# Swapping side chains on a minibinder for a Hylemonella lysozyme inhibitor domain

The target was a C-type lysozyme inhibitor domain-containing protein from Hylemonella.

Target sequence: MNLKKHILGLMALWLSMPLWARTEQTVNYRCEAVYQPARSVWVRSVDLAHDGNKITEVRIDGVPVYSFNVHGPQVLTALDNERIVFDAQRLSWESDWRGVMQSSGRCERE

Starting binder sequence: SRYLEELNRRSTRVYEDIKRDFLEQRRAVERDGTREGRHELRRLRHDYRVFKGLYEDFLEWLRAQ

Structure prediction before any mutation:
Amino acid sequence: MNLKKHILGLMALWLSMPLWARTEQTVNYRCEAVYQPARSVWVRSVDLAHDGNKITEVRIDGVPVYSFNVHGPQVLTALDNERIVFDAQRLSWESDWRGVMQSSGRCERE
Amino acid sequence: SRYLEELNRRSTRVYEDIKRDFLEQRRAVERDGTREGRHELRRLRHDYRVFKGLYEDFLEWLRAQ
Repeated sequence: MNLKKHILGLMALWLSMPLWARTEQTVNYRCEAVYQPARSVWVRSVDLAHDGNKITEVRIDGVPVYSFNVHGPQVLTALDNERIVFDAQRLSWESDWRGVMQSSGRCERE
Repeated sequence: SRYLEELNRRSTRVYEDIKRDFLEQRRAVERDGTREGRHELRRLRHDYRVFKGLYEDFLEWLRAQ
């Protein structure tokens, strides 16, 4: 058996993966964020794109973020002036607007 | 109170900074017109819109204290 047969076999295995395993899927969440001290309620959205293994993109209110970190069920990210923690297990939202205003709230999967 | 005065000063400073940054970036994108600039402005415009609303709510709450 030559090396060429092993390489072709490995490529065939990769190509046999189901199409859905190679396609990005997006999960959408709607969060009701209550900002202190005024107790203002704002609806915020969190969209998580997955490639079957990991989160590949995060959007807040339809806007993609510059960067994010995933720690267990939590996605830690930011917009330019707001730090955000979304928890996909607890379905919760927390944020901090530059130390001036903070929010918390509940989310639901759409 | 001292807490409310400090919060008012900080929030006003943050709002003015965000507004200034937004206006500068909008002007730059209007001059440049690149796709990268338009994506960056979209993010900044979103932040500005959300914070402007939050700031207006905060000011209304502060007046009621």

Nothing here was measured in an experiment: all structures and binding outcomes are computed predictions.

## 1. R10E+F51L

R10E+F51L was predicted to bind far worse than the starting design, which served as the first reference. Binder R10, on helix 1, had hydrogen-bonded to the backbone of target G99, while binder F51, on helix 2, had rested against target W97. Glutamate cannot donate a hydrogen bond as arginine does, and leucine offers tryptophan no aromatic partner. Either loss could have mattered, but the variant could not be placed reliably on the target, so its contacts were unknown.

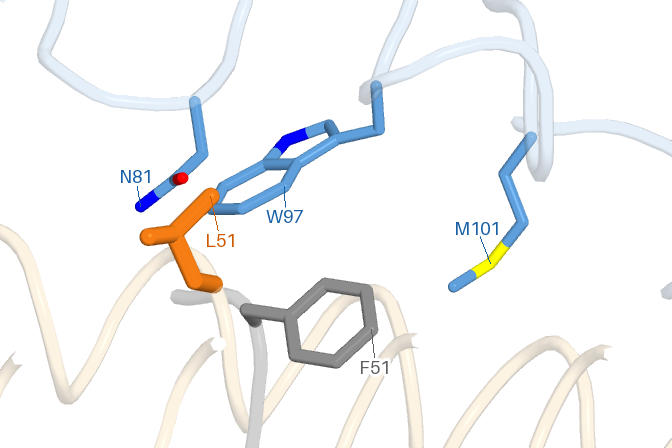
F51L overlaid on the reference pose, with the old side chain in gray, the new one in orange and target N81, W97 and M101 in blue. Each close-up shows one of several predicted models, with close polar atoms joined by dashes; only those that persist from model to model count as bonds in the text.

## 2. D57L+F58V

The swaps D57L+F58V were predicted to weaken binding greatly. Near the end of helix 2, binder D57 had made a hydrogen bond with target S40, and binder F58 had lain against target P37. No dependable complex emerged. Leucine's side chain cannot bond to a serine hydroxyl, however, and valine probably lacked the reach and flat face with which phenylalanine covers a proline ring.

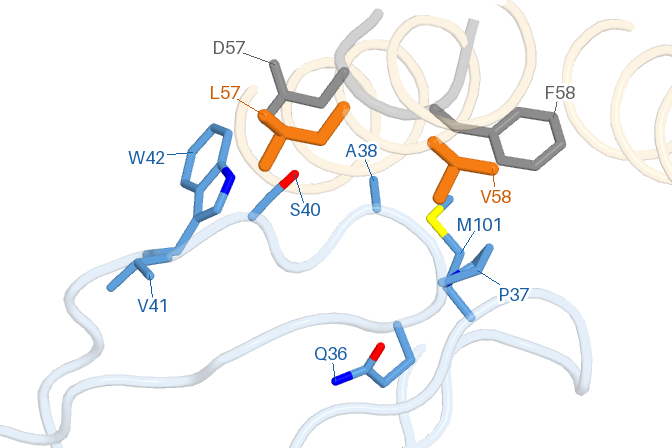
D57L+F58V overlaid on the reference pose, near target P37, A38, S40 and W42.

## 3. D47M+L54E

With D47M+L54E, the design was predicted to bind much worse. Binder L54 had sat among target Y35, W42, W97 and M101, a largely hydrophobic cluster where burying a glutamate would probably be costly. Binder D47 had been close to the like charge of target D80, but had also hydrogen-bonded to the backbone of target N81, a job methionine does poorly. The new pose was too uncertain to test either explanation.

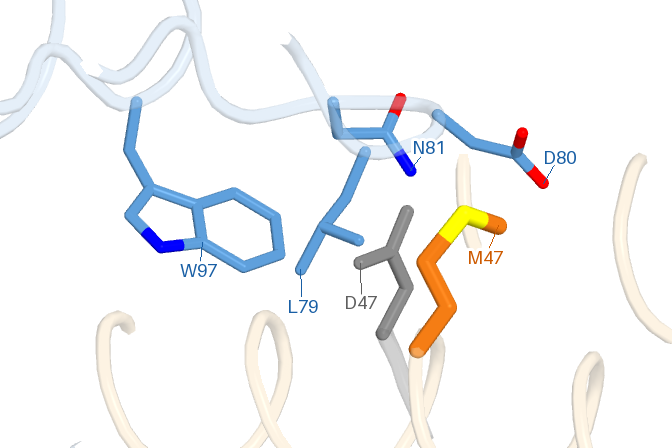
D47M overlaid on the reference pose, beside target L79, D80, N81 and W97.

## 4. H46R+D47N

H46R+D47N was predicted to leave binding about unchanged, and was not kept. Binder H46 had hydrogen-bonded to target D61; arginine bonded to that residue's backbone and still touched target V63. Neutral binder N47 replaced a repulsion from target D80 with a hydrogen bond, but gave up contacts with target N81 and W97. Nearby, binder R43 traded its bond to the backbone of target P64 for a salt bridge with target D80. Gains and losses apparently cancelled.

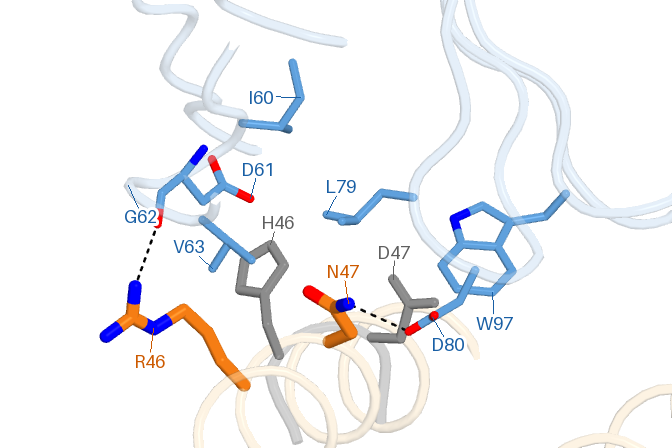
H46R+D47N with target D61, V63, L79, D80 and W97.

## 5. R10V+R43Y

R10V+R43Y was predicted to weaken binding sharply, and yielded no trustworthy pose. Valine could not reproduce the hydrogen bond from binder R10 to target G99. Binder R43 had lain along target V63 and Y66 while bonding to the backbone of target P64, a path that a rigid tyrosine ring may have been unable to follow.

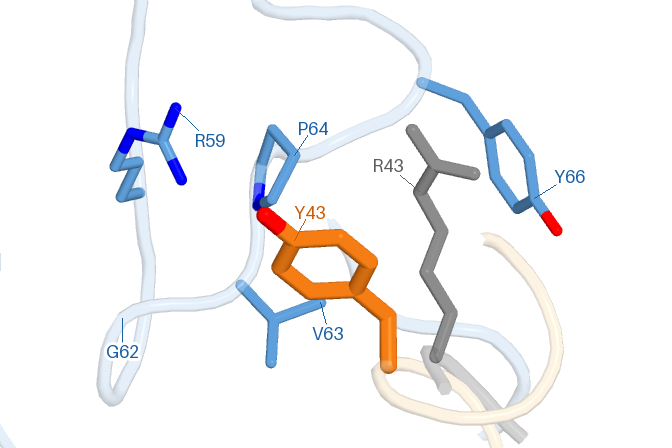
R43Y overlaid on the reference pose, near target V63, P64 and Y66.

## 6. I18W+R43L

The variant I18W+R43L was predicted to bind worse. On helix 1, binder I18 had touched target N81 and W97, whereas tryptophan, despite its size, met only N81. Binder L43 kept its hold on target V63 but lost target Y66 and the hydrogen bond to target P64. Both swaps thinned the interface, so either may have contributed.

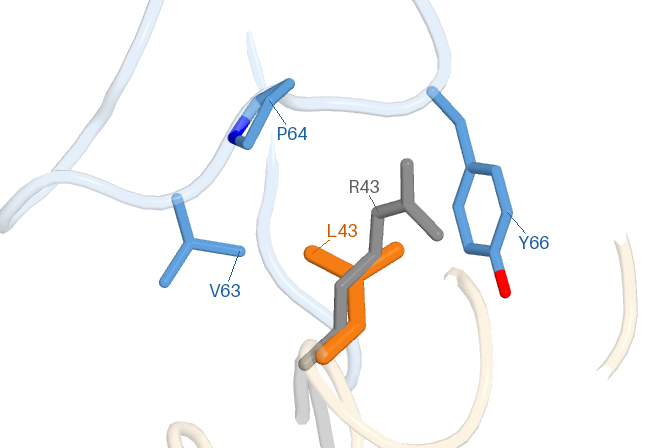
R43L beside target V63, P64 and Y66.

## 7. L44N+W61F

Combining L44N+W61F was predicted to weaken binding severely. Binder L44 had only grazed target D80, while binder W61 had covered target P37 and A38. The smaller phenylalanine may have covered that loop less well, and asparagine, a poorer helix former than leucine, may have unsettled helix 2. Without a reliable model of the complex, the cause remained open.

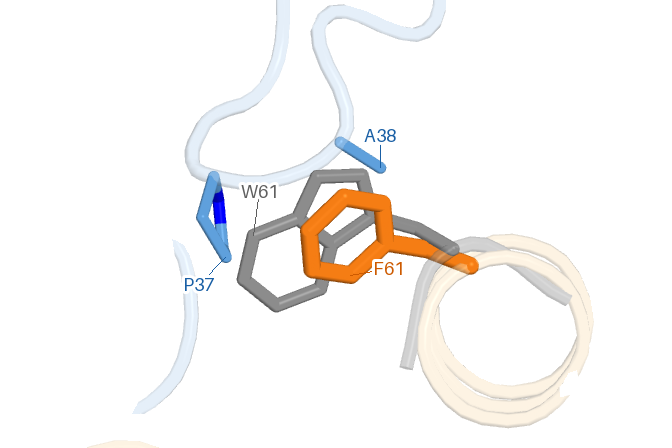
W61F overlaid on the reference pose, next to target P37 and A38.

## 8. R43S+L54G

R43S+L54G was predicted to bind far worse, and its position on the target was unresolved. Serine was probably too short to span target V63, P64 and Y66 as binder R43 had. Glycine at binder position 54 removed the whole side chain that had met target Y35, W42, W97 and M101, and glycine also tends to destabilize helices.

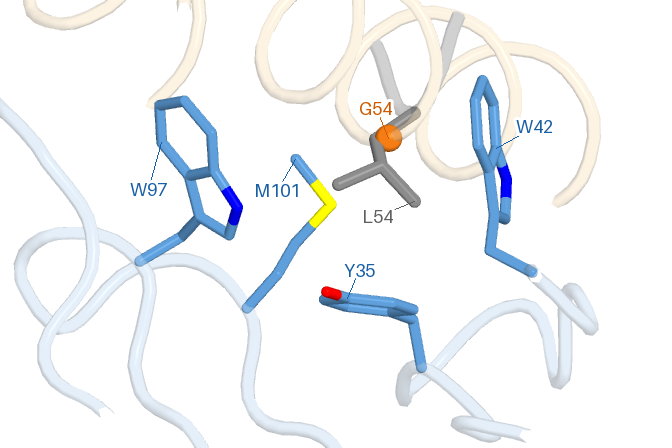
L54G overlaid on the reference pose, among target Y35, W42, W97 and M101.

## 9. R43V+A64S

R43V+A64S was predicted to bind far better and became the reference. Binder V43 gave up arginine's contacts with target V63 and P64, kept target Y66, and added target L79 and D80. Elsewhere, binder H39 took over hydrogen bonding to the backbone of target P64, binder D17 formed a salt bridge with target R98, and binder R10 leaned against target V100, although binder L54 lost touch with target M101.

A compact, branched side chain may have let the helices settle more favorably. Binder position 64 had no lasting target contact before or after, making R43V the likelier cause, though it was not tested alone.

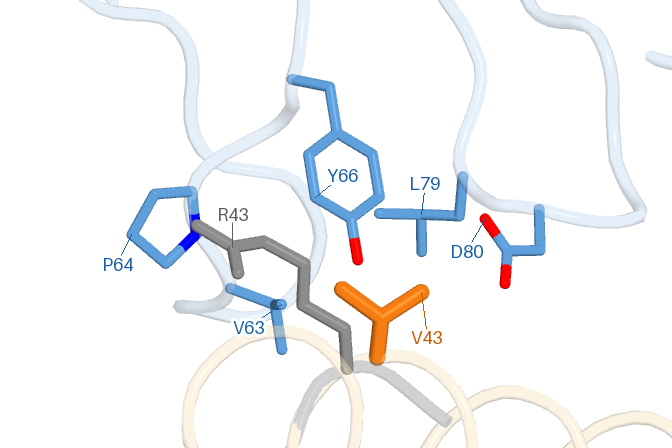
R43V with target V63, P64, Y66, L79 and D80.

## 10. S11Y+D17Q

S11Y+D17Q was predicted to bind about as well as the new reference, which stayed in place. Binder S11 had just brushed target V100 and M101; tyrosine pressed against both and hydrogen-bonded to the backbone of target Q36 and V100. However, binder Q17 lost the salt bridge to target R98, and binder L7 no longer met target P37 or V100. Better filling at one position may have offset the losses at others.

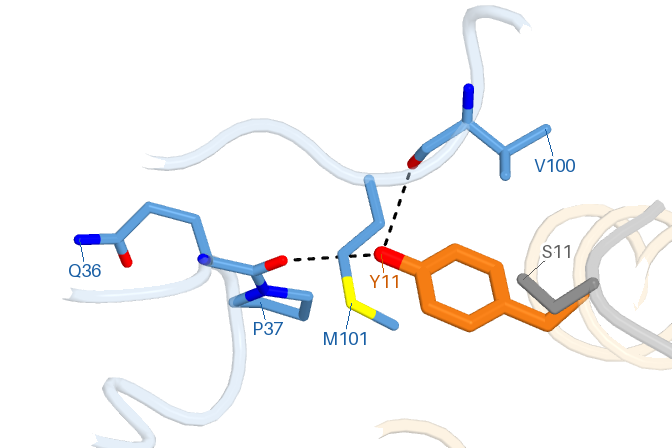
S11Y near target Q36, P37, V100 and M101.

## 11. S11F+V14Y

The pair S11F+V14Y was predicted to weaken binding greatly. Binder F11 engaged target V100 and M101 more fully than serine had, and binder Y14 added target W97 to valine's contacts with target R98 and V100. Yet the salt bridge from binder D17 disappeared, binder V50 lost target W42, and binder F51 lost target V100. Two large rings on the same face of helix 1 may have propped the surrounding interface apart.

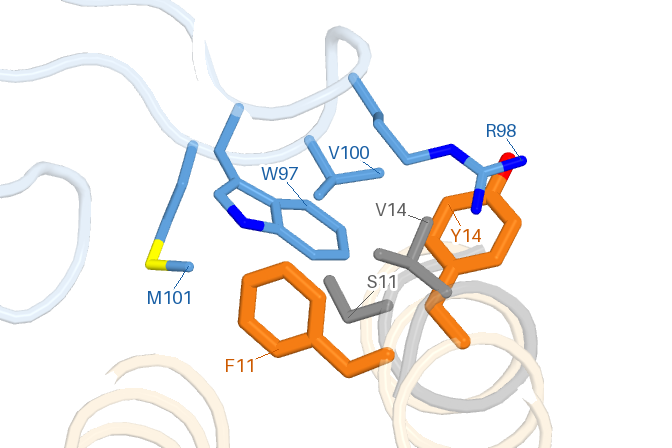
S11F+V14Y with target W97, R98, V100 and M101.

## 12. E40I+Y55M

With E40I+Y55M, the binder was predicted to bind much worse. Binder E40 had hydrogen-bonded to target Y66 while lying near the like charge of target D80, and isoleucine would remove both interactions. Binder Y55 had made only glancing contact with target M101. The variant had no credible pose, and these modest old contacts did not explain so large a decline.

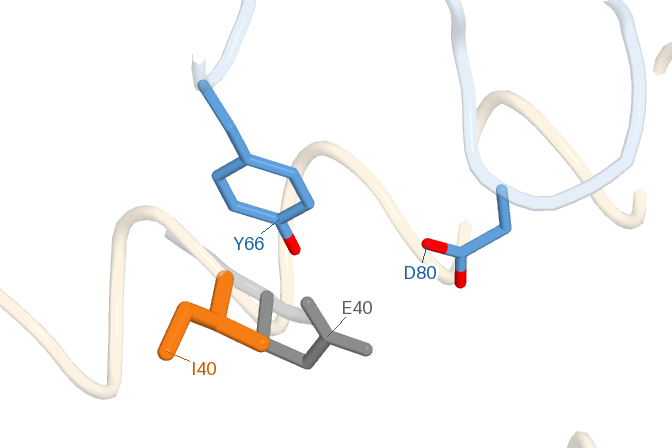
E40I beside target Y66 and D80.

## 13. I18W+R42H

I18W+R42H was predicted to bind far worse. As in variant 6, binder W18 kept target N81 but lost target W97, suggesting that isoleucine fitted this spot better. Binder H42 no longer engaged the target, shedding both arginine's repulsion from target R59 and its hydrogen bond to the backbone of target G62. The salt bridge from binder D17 also vanished, and new contacts from binder V14 and V43 evidently did not compensate.

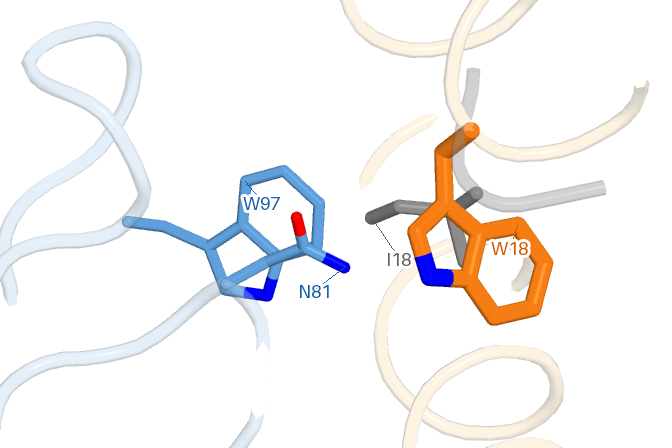
I18W next to target N81 and W97.

## 14. V14Q+W61V

Introducing V14Q+W61V was predicted to weaken binding severely. Binder V14 had offered a small nonpolar surface to target R98 and V100, where the longer, polar glutamine may have fitted poorly. Valine was also unlikely to cover target P37 and A38 as binder W61 had. Neither idea could be checked, because the bound arrangement was uncertain.

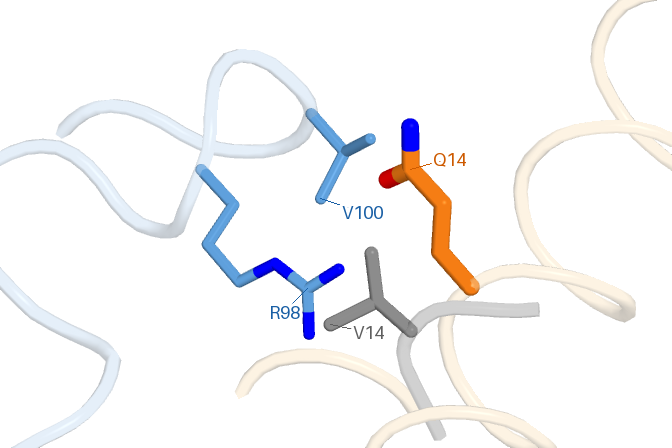
V14Q overlaid on the reference pose, near target R98 and V100.

## 15. L7F+W61F

L7F+W61F was predicted to bind much worse, with no well-defined complex. Binder L7 had touched target P37 and V100, and binder W61 had met target P37 and A38 from the other helix. Enlarging one side chain while shrinking the other may have spoiled the fit around that proline. Variants 7 and 14 had also replaced W61 and fared badly, though always alongside a second swap.

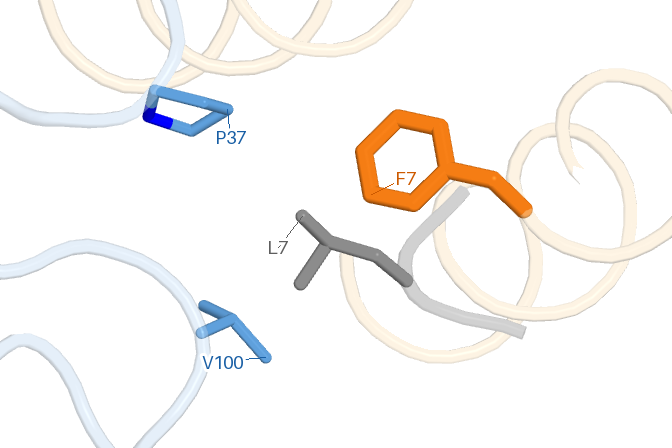
L7F overlaid on the reference pose, beside target P37 and V100.

## 16. N8L+S11L

N8L+S11L was predicted to strengthen binding and became the reference. Binder L11 nestled against target V100 and M101, which serine had scarcely reached, and binder L54 regained target M101. This hydrophobic contact apparently outweighed the losses: binder L7 left target V100, binder V14 left target R98, and binder E40 stopped hydrogen-bonding to target Y66. Binder position 8 made no persistent target contact, but leucine there may have steadied helix 1, so the credit could not be assigned to either swap alone.

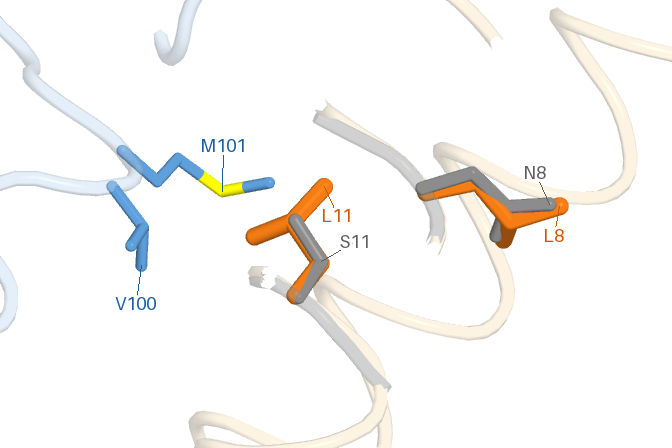
N8L+S11L with target V100 and M101.

## 17. E40T+R42M

E40T+R42M was predicted to make little difference to binding, and was not carried forward. Binder T40, like the glutamate before it, only skimmed target Y66. Binder M42 escaped the repulsion from target R59 and touched target V63, at the price of the hydrogen bond to target G62. Binder V43 and L44 gained contact with target D80, but the exchange appeared roughly even.

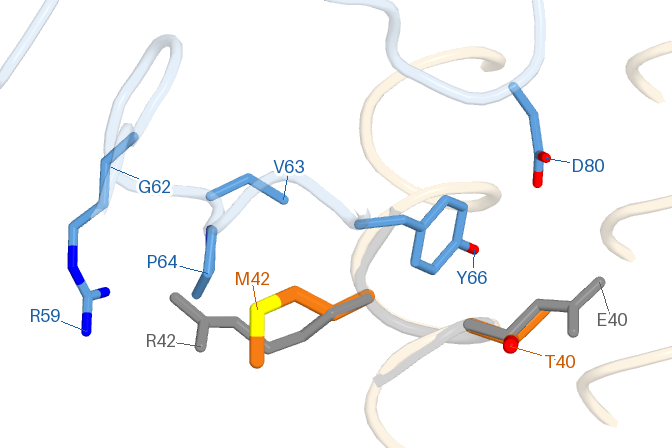
E40T+R42M near target R59, G62, V63, Y66 and D80.

## The resulting design

The best design was variant 16, which carried N8L+S11L+R43V+A64S and was predicted to bind far better than the start, with a confidently modelled interface.

Final binder sequence: SRYLEELLRRLTRVYEDIKRDFLEQRRAVERDGTREGRHELRVLRHDYRVFKGLYEDFLEWLRSQ

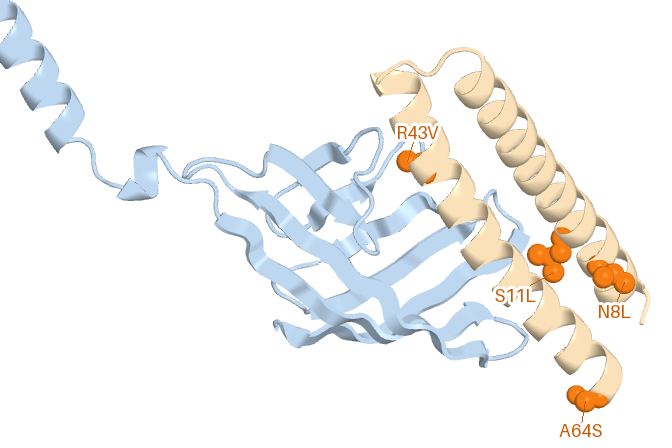
The whole final complex, with the target in pale blue, the binder in pale orange and the side chains changed by N8L+S11L+R43V+A64S as orange spheres.

## What this target wants from a binder

The predictions favored a hydrophobic center built from both helices. Binder I18, V50, F51 and L54 gathered around target W97, with L54 also reaching target Y35, W42 and M101. Binder L11 and V14 supplied aliphatic side chains for target V100, while binder L7 and the aromatic F58 and W61 surrounded target P37. Beside target Y66, the favored design had a compact valine at binder position 43.

Around that center, the favored design retained polar side chains. Binder R10, H39 and R42 hydrogen-bonded to the target backbone at G99, P64 and G62, respectively. Binder H46, D47 and D57 bonded to target D61, N81 and S40, and binder D17 paired with target R98. Binder positions 17, 42, 46 and 47 each tolerated a swap when other contacts were gained.

Because every swap came with a partner, lessons about single positions remain inferences. Within that limit, the predictions argued against a charge or glycine at binder position 54, smaller side chains at 51, 58 and 61, bulky rings at 7, 14 and 18, and losing the hydrogen bonds at 10 and 57. They favored modest aliphatic side chains at 11 and 43, with the existing hydrophobic center left intact.